# Reshaping a Minibinder for RecR

The target is recombination protein RecR from *Prochlorococcus marinus*.

Target sequence: MIDQFERLPGIGPRTAQRLALHLLRQPEDQIRAFAEALLAARSQVGQCQTCFHLSAEPLCDICRDGTRCDQLLCVVADSRDLLALERTREYKGRYHVLGGLISPMDGIGPDMLQIPSLIQRVDRDGISEVILALTPSVEGDTTSLYLARLLKPFTQVSRIAYGLPVGSELEYADEVTLTRALEGRRAMQ

Starting minibinder: DEEEEELKELIRLLAEKHGSEAVAEALASLLFPGANRKELVEALRYVRDNDDIPEAIERWKDAAEQ

Predicted starting complex, target first:
């Protein structure tokens, strides 16, 4: 049990132990309900057929939403990034979820991601702009540059701007973050 | 495997020396139009030994056109 909790992101050995001991103090009925809920979610939740976002239905709520602009695609690595952008309530287009990033270090090539399906979707649906919303890392930059070169014959490609977190102090920002924030500067109006 | 481990170490070392953006540019340039893992390792070894990312990419492209 403890070992399984440690495999979860952000859970260290002490937290894993606390979670395990808490569950072992619960009635067996509650443990069974928890385990069954995990299995049911894993079996009932699949991927949207169009954008590969997590979905209990063949099309996710976003792909079914006819009020969305169908000419804009925002490309994200996973459903968590999609949900973060949705919380802003500012994006009116649709998404494409890659399922990861190109990572030669981890043996993840372009063919292991939803990249062929993205290209087909852009061409098939006449997408006018693809917005890359991938993290600024070696893997995210590699994936963004790869996709930009692959997509340029078909559509306009842009990348979201990266900046300092609201309320942050310049003194404590790392060099890459500051460099990218300066590069993304805008004229004041 | 051996190529995966070497590739991981090469990317780490080159990102430290040249910066992560430069390594990402090199990887993207090699992956498009399609260096395989062995070819990526060879190109990154050239960068390690010569400190010349543009040349490593050009050498790979020239070899691929043969």
């Amino acid at each position: 049990m403890i070992d399984q909790f440690e495999r979860l992101p952000g859970i260290g050995p002490r937290t894993a132990q606390r979670l395990a001991l808490h569950l072992l103090r619960q009635p067996e009925d509650q443990i069974r309900a928890f385990a069954e809920a995990l299995l049911a979610a894993r079996s009932q939740v699949g991927q949207c057929q169009t954008c590969f976002h997590l979905s209990a239905e063949p099309l996710c709520d976003i792909c079914r939403d006819g009020t969305r602009c169908d000419q804009l695609l925002c490309v994200v690595a996973d459903s968590r990034d999609l949900l973060a952008l949705e919380r802003t309530r500012e994006y009116k287009g649709r998404y494409h979820v890659l399922g990861g990033l190109i990572s030669p270090m981890d043996g993840i090539g372009p063919d292991m991601l939803q990249i062929p399906s993205l290209i087909q979707r852009v061409d098939r649906d006449g997408i006018s702009e693809v917005i890359l919303a991938l993290t600024p890392s070696v893997e995210g930059d590699t994936t963004s540059l790869y996709l930009a070169r692959l997509l340029k014959p078909f559509t306009q490609v842009s990348r979201i701007a990266y900046g300092l977190p609201v309320g942050s102090e310049l003194e404590y920002a790392d060099e890459v973050t500051l460099t990218r924030a300066l590069e993304g500067r805008r004229a004041m109006q | 495997d051996e190529e995966e481990e070497e590739l991981k170490e090469l990317i780490r070392l080159l990102a430290e020396k040249h910066g992560s953006e430069a390594v990402a540019e090199a990887l993207a340039s090699l992956l498009f139009p399609g260096a395989n893992r062995k070819e990526l390792v060879e190109a990154l070894r050239y960068v390690r030994d010569n400190d010349d990312i543009p040349e490593a990419i050009e050498r790979w492209k020239d070899a691929a056109e043969q």

Every structure and outcome here is a computed prediction, untested by experiment.

## 1. Mutant L10K

The starting design, our current lead, has no reliable placement on RecR, so we cannot assign contacts to Leu10 in its first helix. True or false: relative to the current lead, L10K would favor binding? False; it is predicted to disfavor binding.

The mutant cannot be placed either. Perhaps a charged lysine disturbs the binder's own hydrophobic packing.

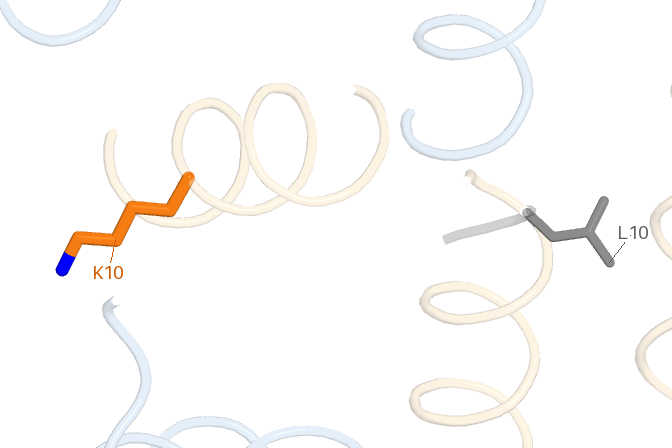
L10K with the old binder overlaid on the new pose, old side chain gray and new orange; target residues, blue in close-ups, are too distant to appear. The close-ups each come from a single predicted structure, whose polar contacts are dashed; the discussion ignores those that don't recur across predictions.

## 2. Mutant E4N/I11Y/F32E

The binder's Glu4 and Ile11 lie in helix 1 and Phe32 in helix 2, all without known partners. Does E4N/I11Y/F32E give better affinity than the current lead has? No, predicted affinity is poorer.

The complex remains uncertain, and we cannot single out one replacement for blame.

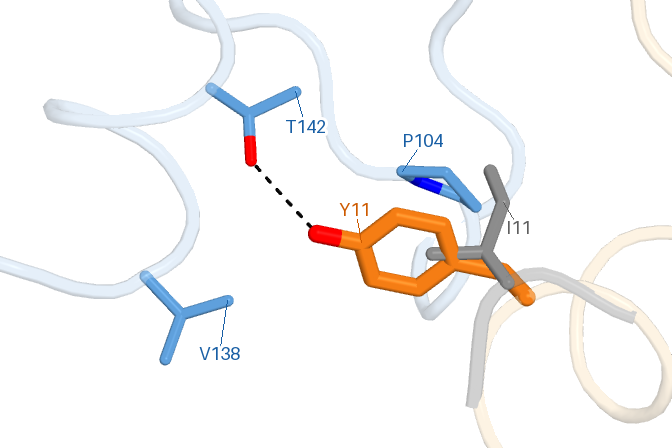
I11Y, with the old binder overlaid, near target Pro104, Val138 and Thr142.

## 3. Mutant A28W

Binder Ala28, in helix 2 and likewise without assignable contacts, becomes tryptophan. Can you tell me whether A28W improves or worsens binding? It worsens predicted binding.

No trustworthy arrangement emerges, though the large indole ring may simply need more room than this position offers.

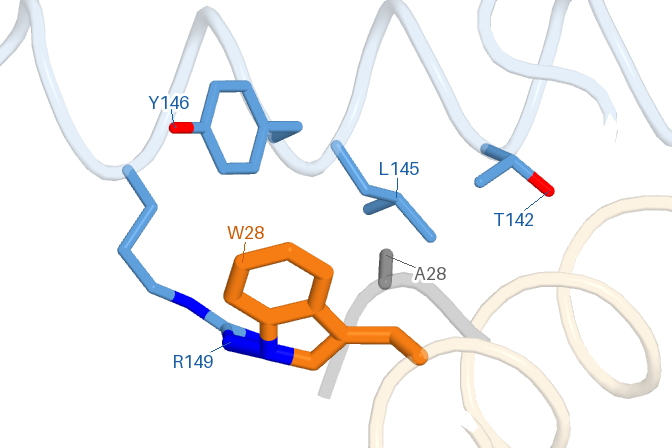
A28W with target Thr142, Leu145, Tyr146 and Arg149.

## 4. Mutant L7S/E21N

Now the binder trades hydrophobic Leu7 in helix 1 and acidic Glu21 in helix 2, whose partners are unknown, for neutral polar residues. What is the predicted effect of L7S/E21N on binding? Negative.

With the docking unresolved, contacts cannot explain the loss.

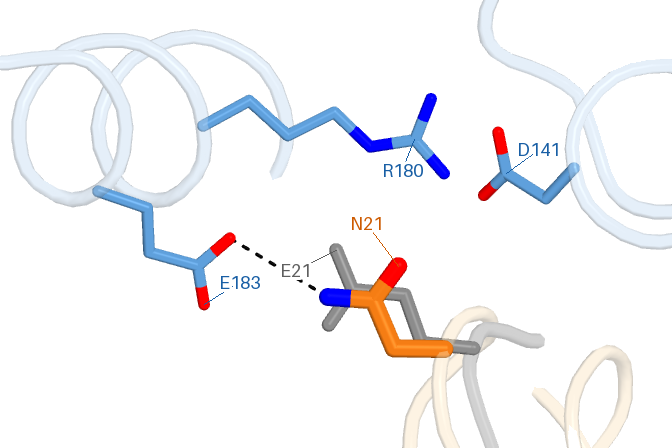
E21N with target Asp141, Arg180 and Glu183.

## 5. Mutant L27V/S29A

Binder Leu27 and Ser29, both in helix 2 and neither reliably located against RecR, become smaller. True or false: L27V/S29A would favor binding over the current lead? Probably false; the prediction leans toward weaker binding.

There is still no dependable interface to suggest why.

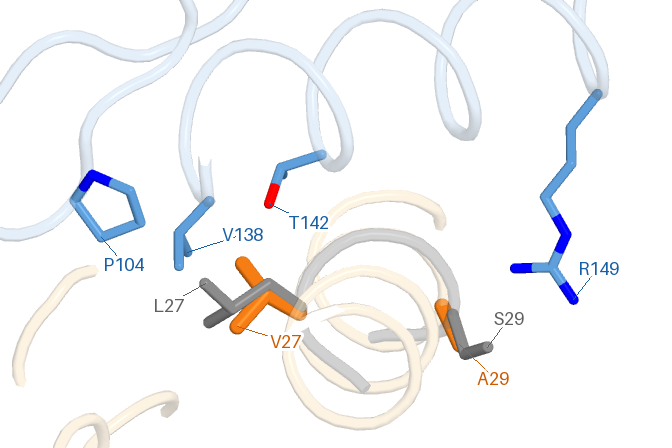
L27V/S29A with target Pro104, Val138, Thr142 and Arg149.

## 6. Mutant E25Q

Glu25, in the binder's second helix, has no established contacts. Does E25Q, which removes its charge but keeps its size, give better affinity? No, computed affinity is about equal, and we keep the starting design.

Placement stays doubtful, but this charge seems to matter little here.

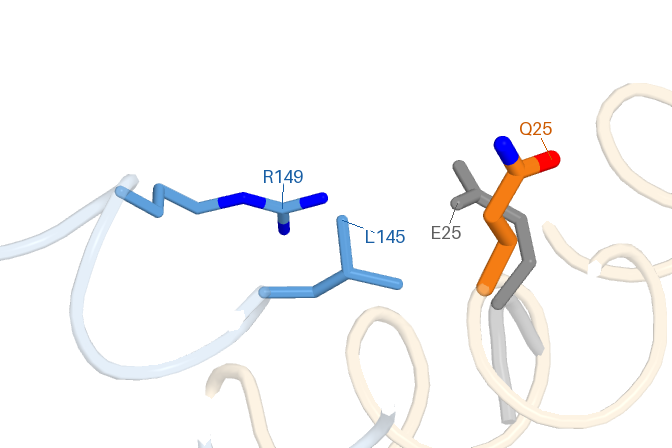
E25Q with target Leu145 and Arg149.

## 7. Mutant F32Y

Binder Phe32 in helix 2, its partners still unknown, gains a hydroxyl group. Would you say F32Y improves or worsens binding? It slightly improves predicted binding, and this mutant becomes the current lead.

We can now read an interface, where binder Tyr32 grazes target Tyr146. An aromatic ring with a polar tip may suit a partly exposed site, although so light a contact is thin evidence.

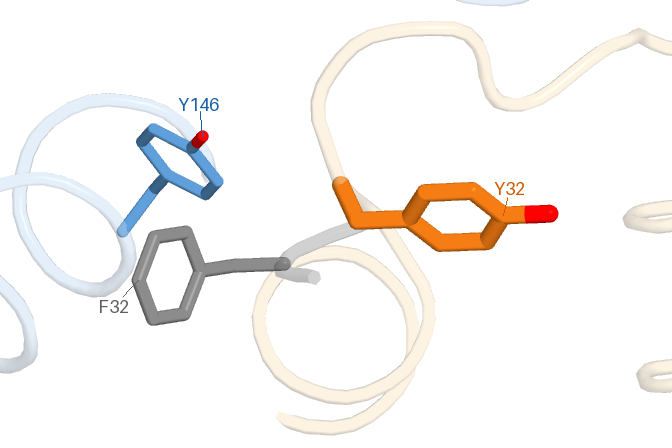
F32Y, with the old binder overlaid, beside target Tyr146.

## 8. Mutant A28K

In the current lead, Ala28 of helix 2 rests against target Leu145 and Tyr146, and its backbone hydrogen-bonds to target Arg149. What is the expected effect of A28K on binding? Negative.

The binder loses its defined placement. Lysine may be repelled by target Arg149, but since tryptophan also fares badly here, crowding is the simpler inference.

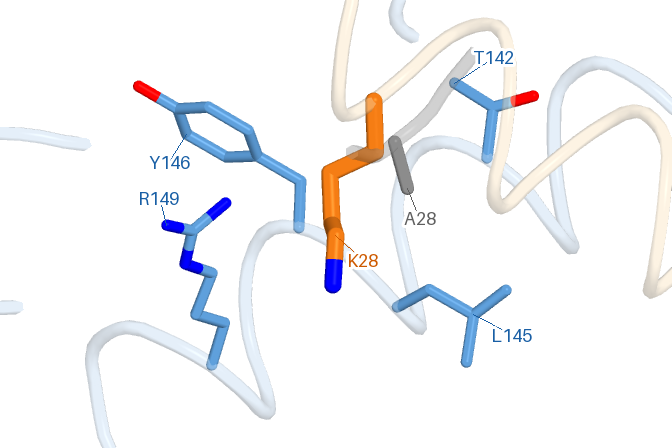
A28K with target Thr142, Leu145, Tyr146 and Arg149.

## 9. Mutant R12K/S29A

Binder Arg12 in helix 1 has no lasting contact with RecR, while Ser29 in helix 2 brushes target Arg149. True or false: R12K/S29A would favor binding relative to the current lead? False; modelled binding weakens.

The mutant has no credible docking, and the faint contact it gives up hardly explains that.

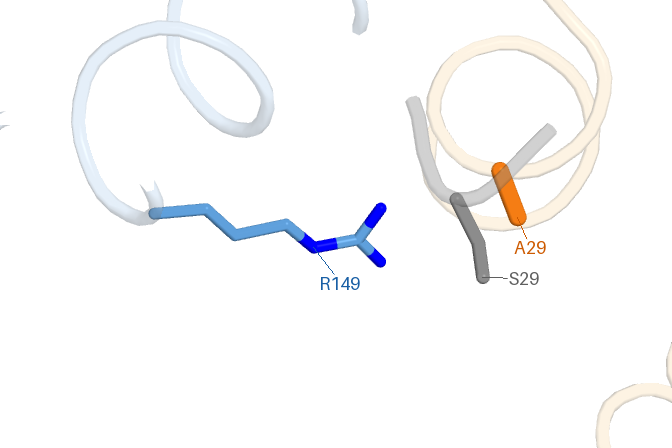
S29A with target Arg149.

## 10. Mutant E21N/G34R

Binder Glu21 in helix 2 sits near another negative charge, target Glu183, and binder Gly34, in a loop, has no consistent partner. Does E21N/G34R raise affinity above the current lead's? No, computed affinity falls.

The interface becomes uncertain. Removing a repulsion sounds helpful, yet both mutants containing E21N lose ground. Asparagine may support the helix less well, or the accompanying replacements may be responsible.

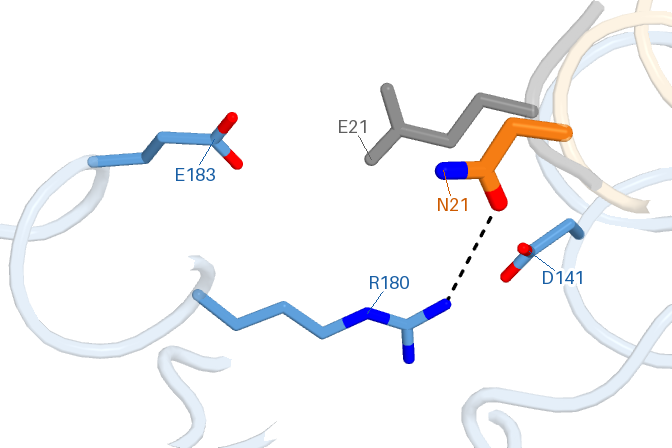
E21N with target Asp141, Arg180 and Glu183.

## 11. Mutant S29A/R37K

Binder Ser29 in helix 2 just reaches target Arg149, and binder Arg37 in helix 3 skims target Pro104 and Gly107. Can you tell whether S29A/R37K improves or worsens binding? Neither; the prediction looks neutral, and the current lead stays.

Those glancing contacts may contribute little, though the mutant cannot be positioned well enough to check.

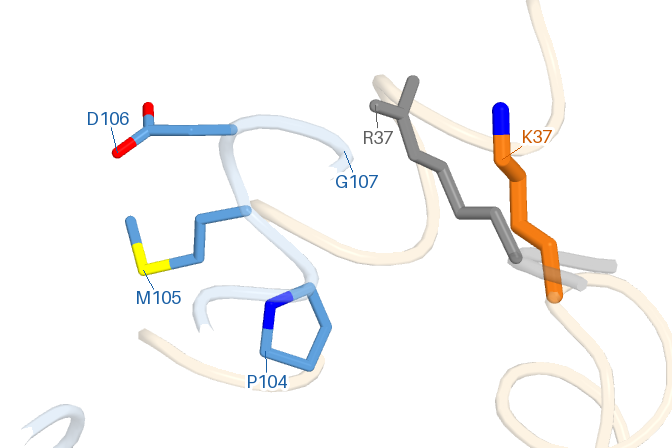
R37K with target Pro104, Met105, Asp106 and Gly107.

## 12. Mutant E4Q/S20N

Binder Glu4 in helix 1 lightly contacts target Met105, as binder Ser20 in helix 2 does target Val138 and Arg180. What is the predicted effect of E4Q/S20N on binding? Positive. Both replacements join F32Y in the current lead.

Binder Gln4 hydrogen-bonds to the backbone of target Pro104 and Met105, and binder Asn20 settles against target Val138. Elsewhere, binder Ser29 gains a hydrogen bond to target Arg149. Unlike glutamate, glutamine can donate hydrogen bonds to backbone carbonyls, which plausibly helps, but the credit belongs to the pair.

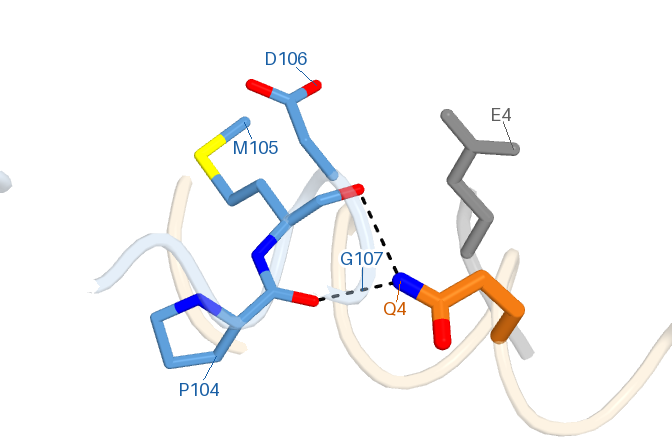
E4Q with target Pro104, Met105, Asp106 and Gly107.

## 13. Mutant L7V/I11K/A24M

In the binder's first helix, Leu7 lies against target Pro104 and Ile11 against target Met105. In its second, Ala24 nestles against target Asp141 and Thr142. Does L7V/I11K/A24M give better affinity than the current lead has? No, predicted affinity is far poorer.

No clear binding arrangement survives. Valine shortens a hydrophobic side chain, lysine brings charge to a nonpolar contact, and methionine adds bulk at a close fit. Any of these could do the damage.

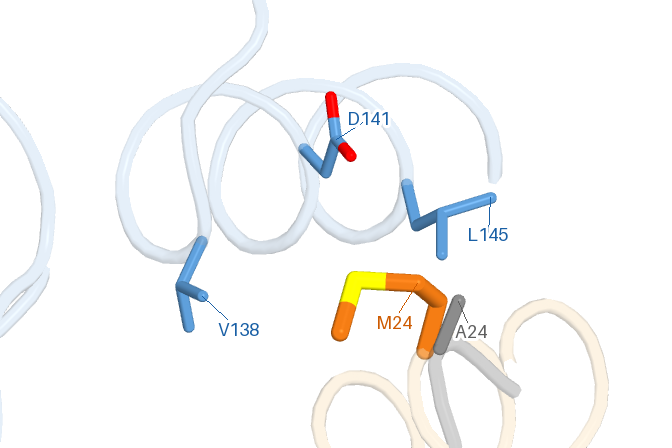
A24M, with the old binder overlaid, near target Val138, Asp141 and Leu145.

## 14. Mutant R12K/S29A

This pair returns on a lead carrying E4Q/S20N. Binder Arg12 in helix 1 now grazes target Met105, and binder Ser29 in helix 2 hydrogen-bonds to target Arg149. True or false: R12K/S29A would favor binding here? True; predicted binding improves, and both replacements are carried forward.

Binder Lys12 leans on target Met105, perhaps through its hydrocarbon stem, while binder Ala29 gives up the hydrogen bond and only brushes target Arg149. Why the reversal from mutant 9? Possibly E4Q/S20N seats the binder so that position 12 can reach RecR usefully. The same replacements can have opposite effects in different backgrounds.

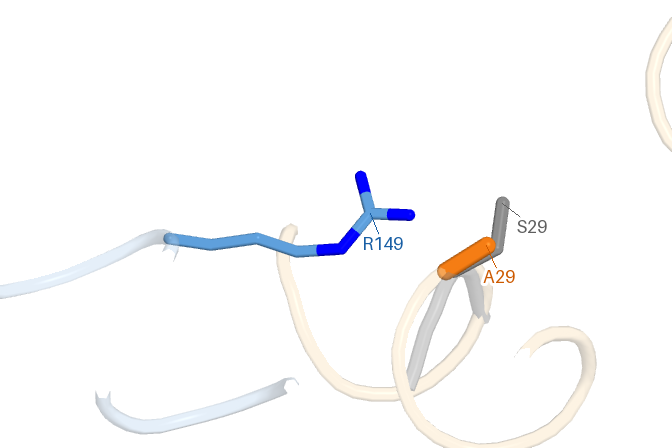
S29A, with the old binder overlaid, beside target Arg149.

## 15. Mutant A15I/A26L/P33Y

The binder's Ala15 in helix 1, and Ala26 and Pro33 in helix 2, make no persistent contact with RecR. Can you tell me whether A15I/A26L/P33Y improves or worsens binding? It greatly improves predicted binding, and this mutant becomes the current lead.

Binder Ile15 now presses against target Val138, binder Tyr33 skims target Arg149, and binder Leu26 has no regular target partner. Binder Ala28 gains packing with target Thr142, while binder Glu25 loses its packing with target Leu145. A broader hydrophobic contact may help, as may replacing a helical proline, but no mutant separates these effects.

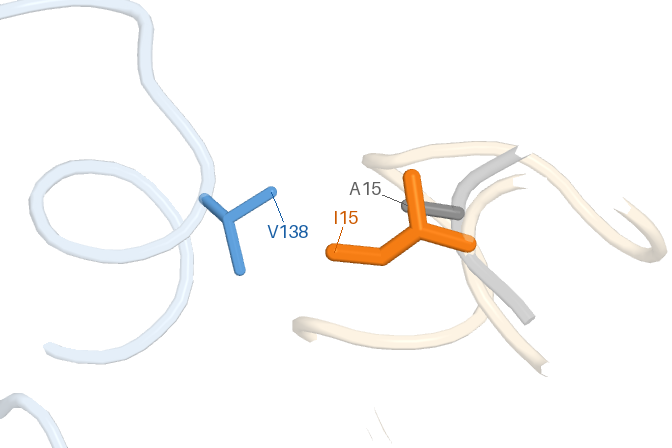
A15I with target Val138.

## What RecR wants from a binder

The best design overall carries E4Q/R12K/A15I/S20N/A26L/S29A/F32Y/P33Y. It is predicted to bind far better than the start, through a confidently modelled interface.

Final sequence: DEEQEELKELIKLLIEKHGNEAVAELLAALLYYGANRKELVEALRYVRDNDDIPEAIERWKDAAEQ

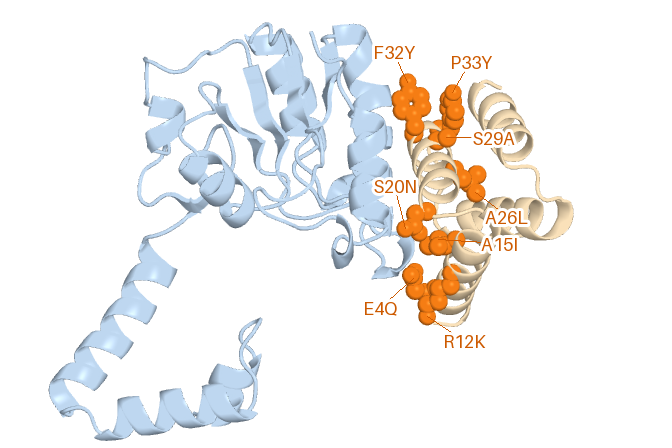
The whole final complex, with RecR pale blue, the binder pale orange and side chains that differ from the start as orange spheres.

The predictions favor a binder that covers target Pro104 and Met105 with hydrocarbon. The binder's Leu7, Ile11 and Leu27 meet the proline, and its Lys8, Ile11 and Lys12 meet the methionine. An amide at binder position 4 adds hydrogen bonding to their backbone.

Along the target helix from Val138 to Leu150, they favor matching size to the available room. Binder Ile15 and Asn20 meet target Val138. Small binder residues fit closely in the middle, Ala24 against target Asp141 and Thr142, and Ala28 against target Thr142, Leu145 and Tyr146. Larger ones follow, with binder Leu31 on target Tyr146, and aromatic binder Tyr32 on target Tyr146, Arg149 and Leu150.

The predictions disfavor bulky side chains at binder position 28 and, in the starting design, lysine at 10. Less certainly, since the evidence comes from combined replacements, they argue against shrinking the binder's Leu7, putting lysine or tyrosine at 11, using asparagine at 21, enlarging Ala24, or exchanging the ring at 32 for an acid.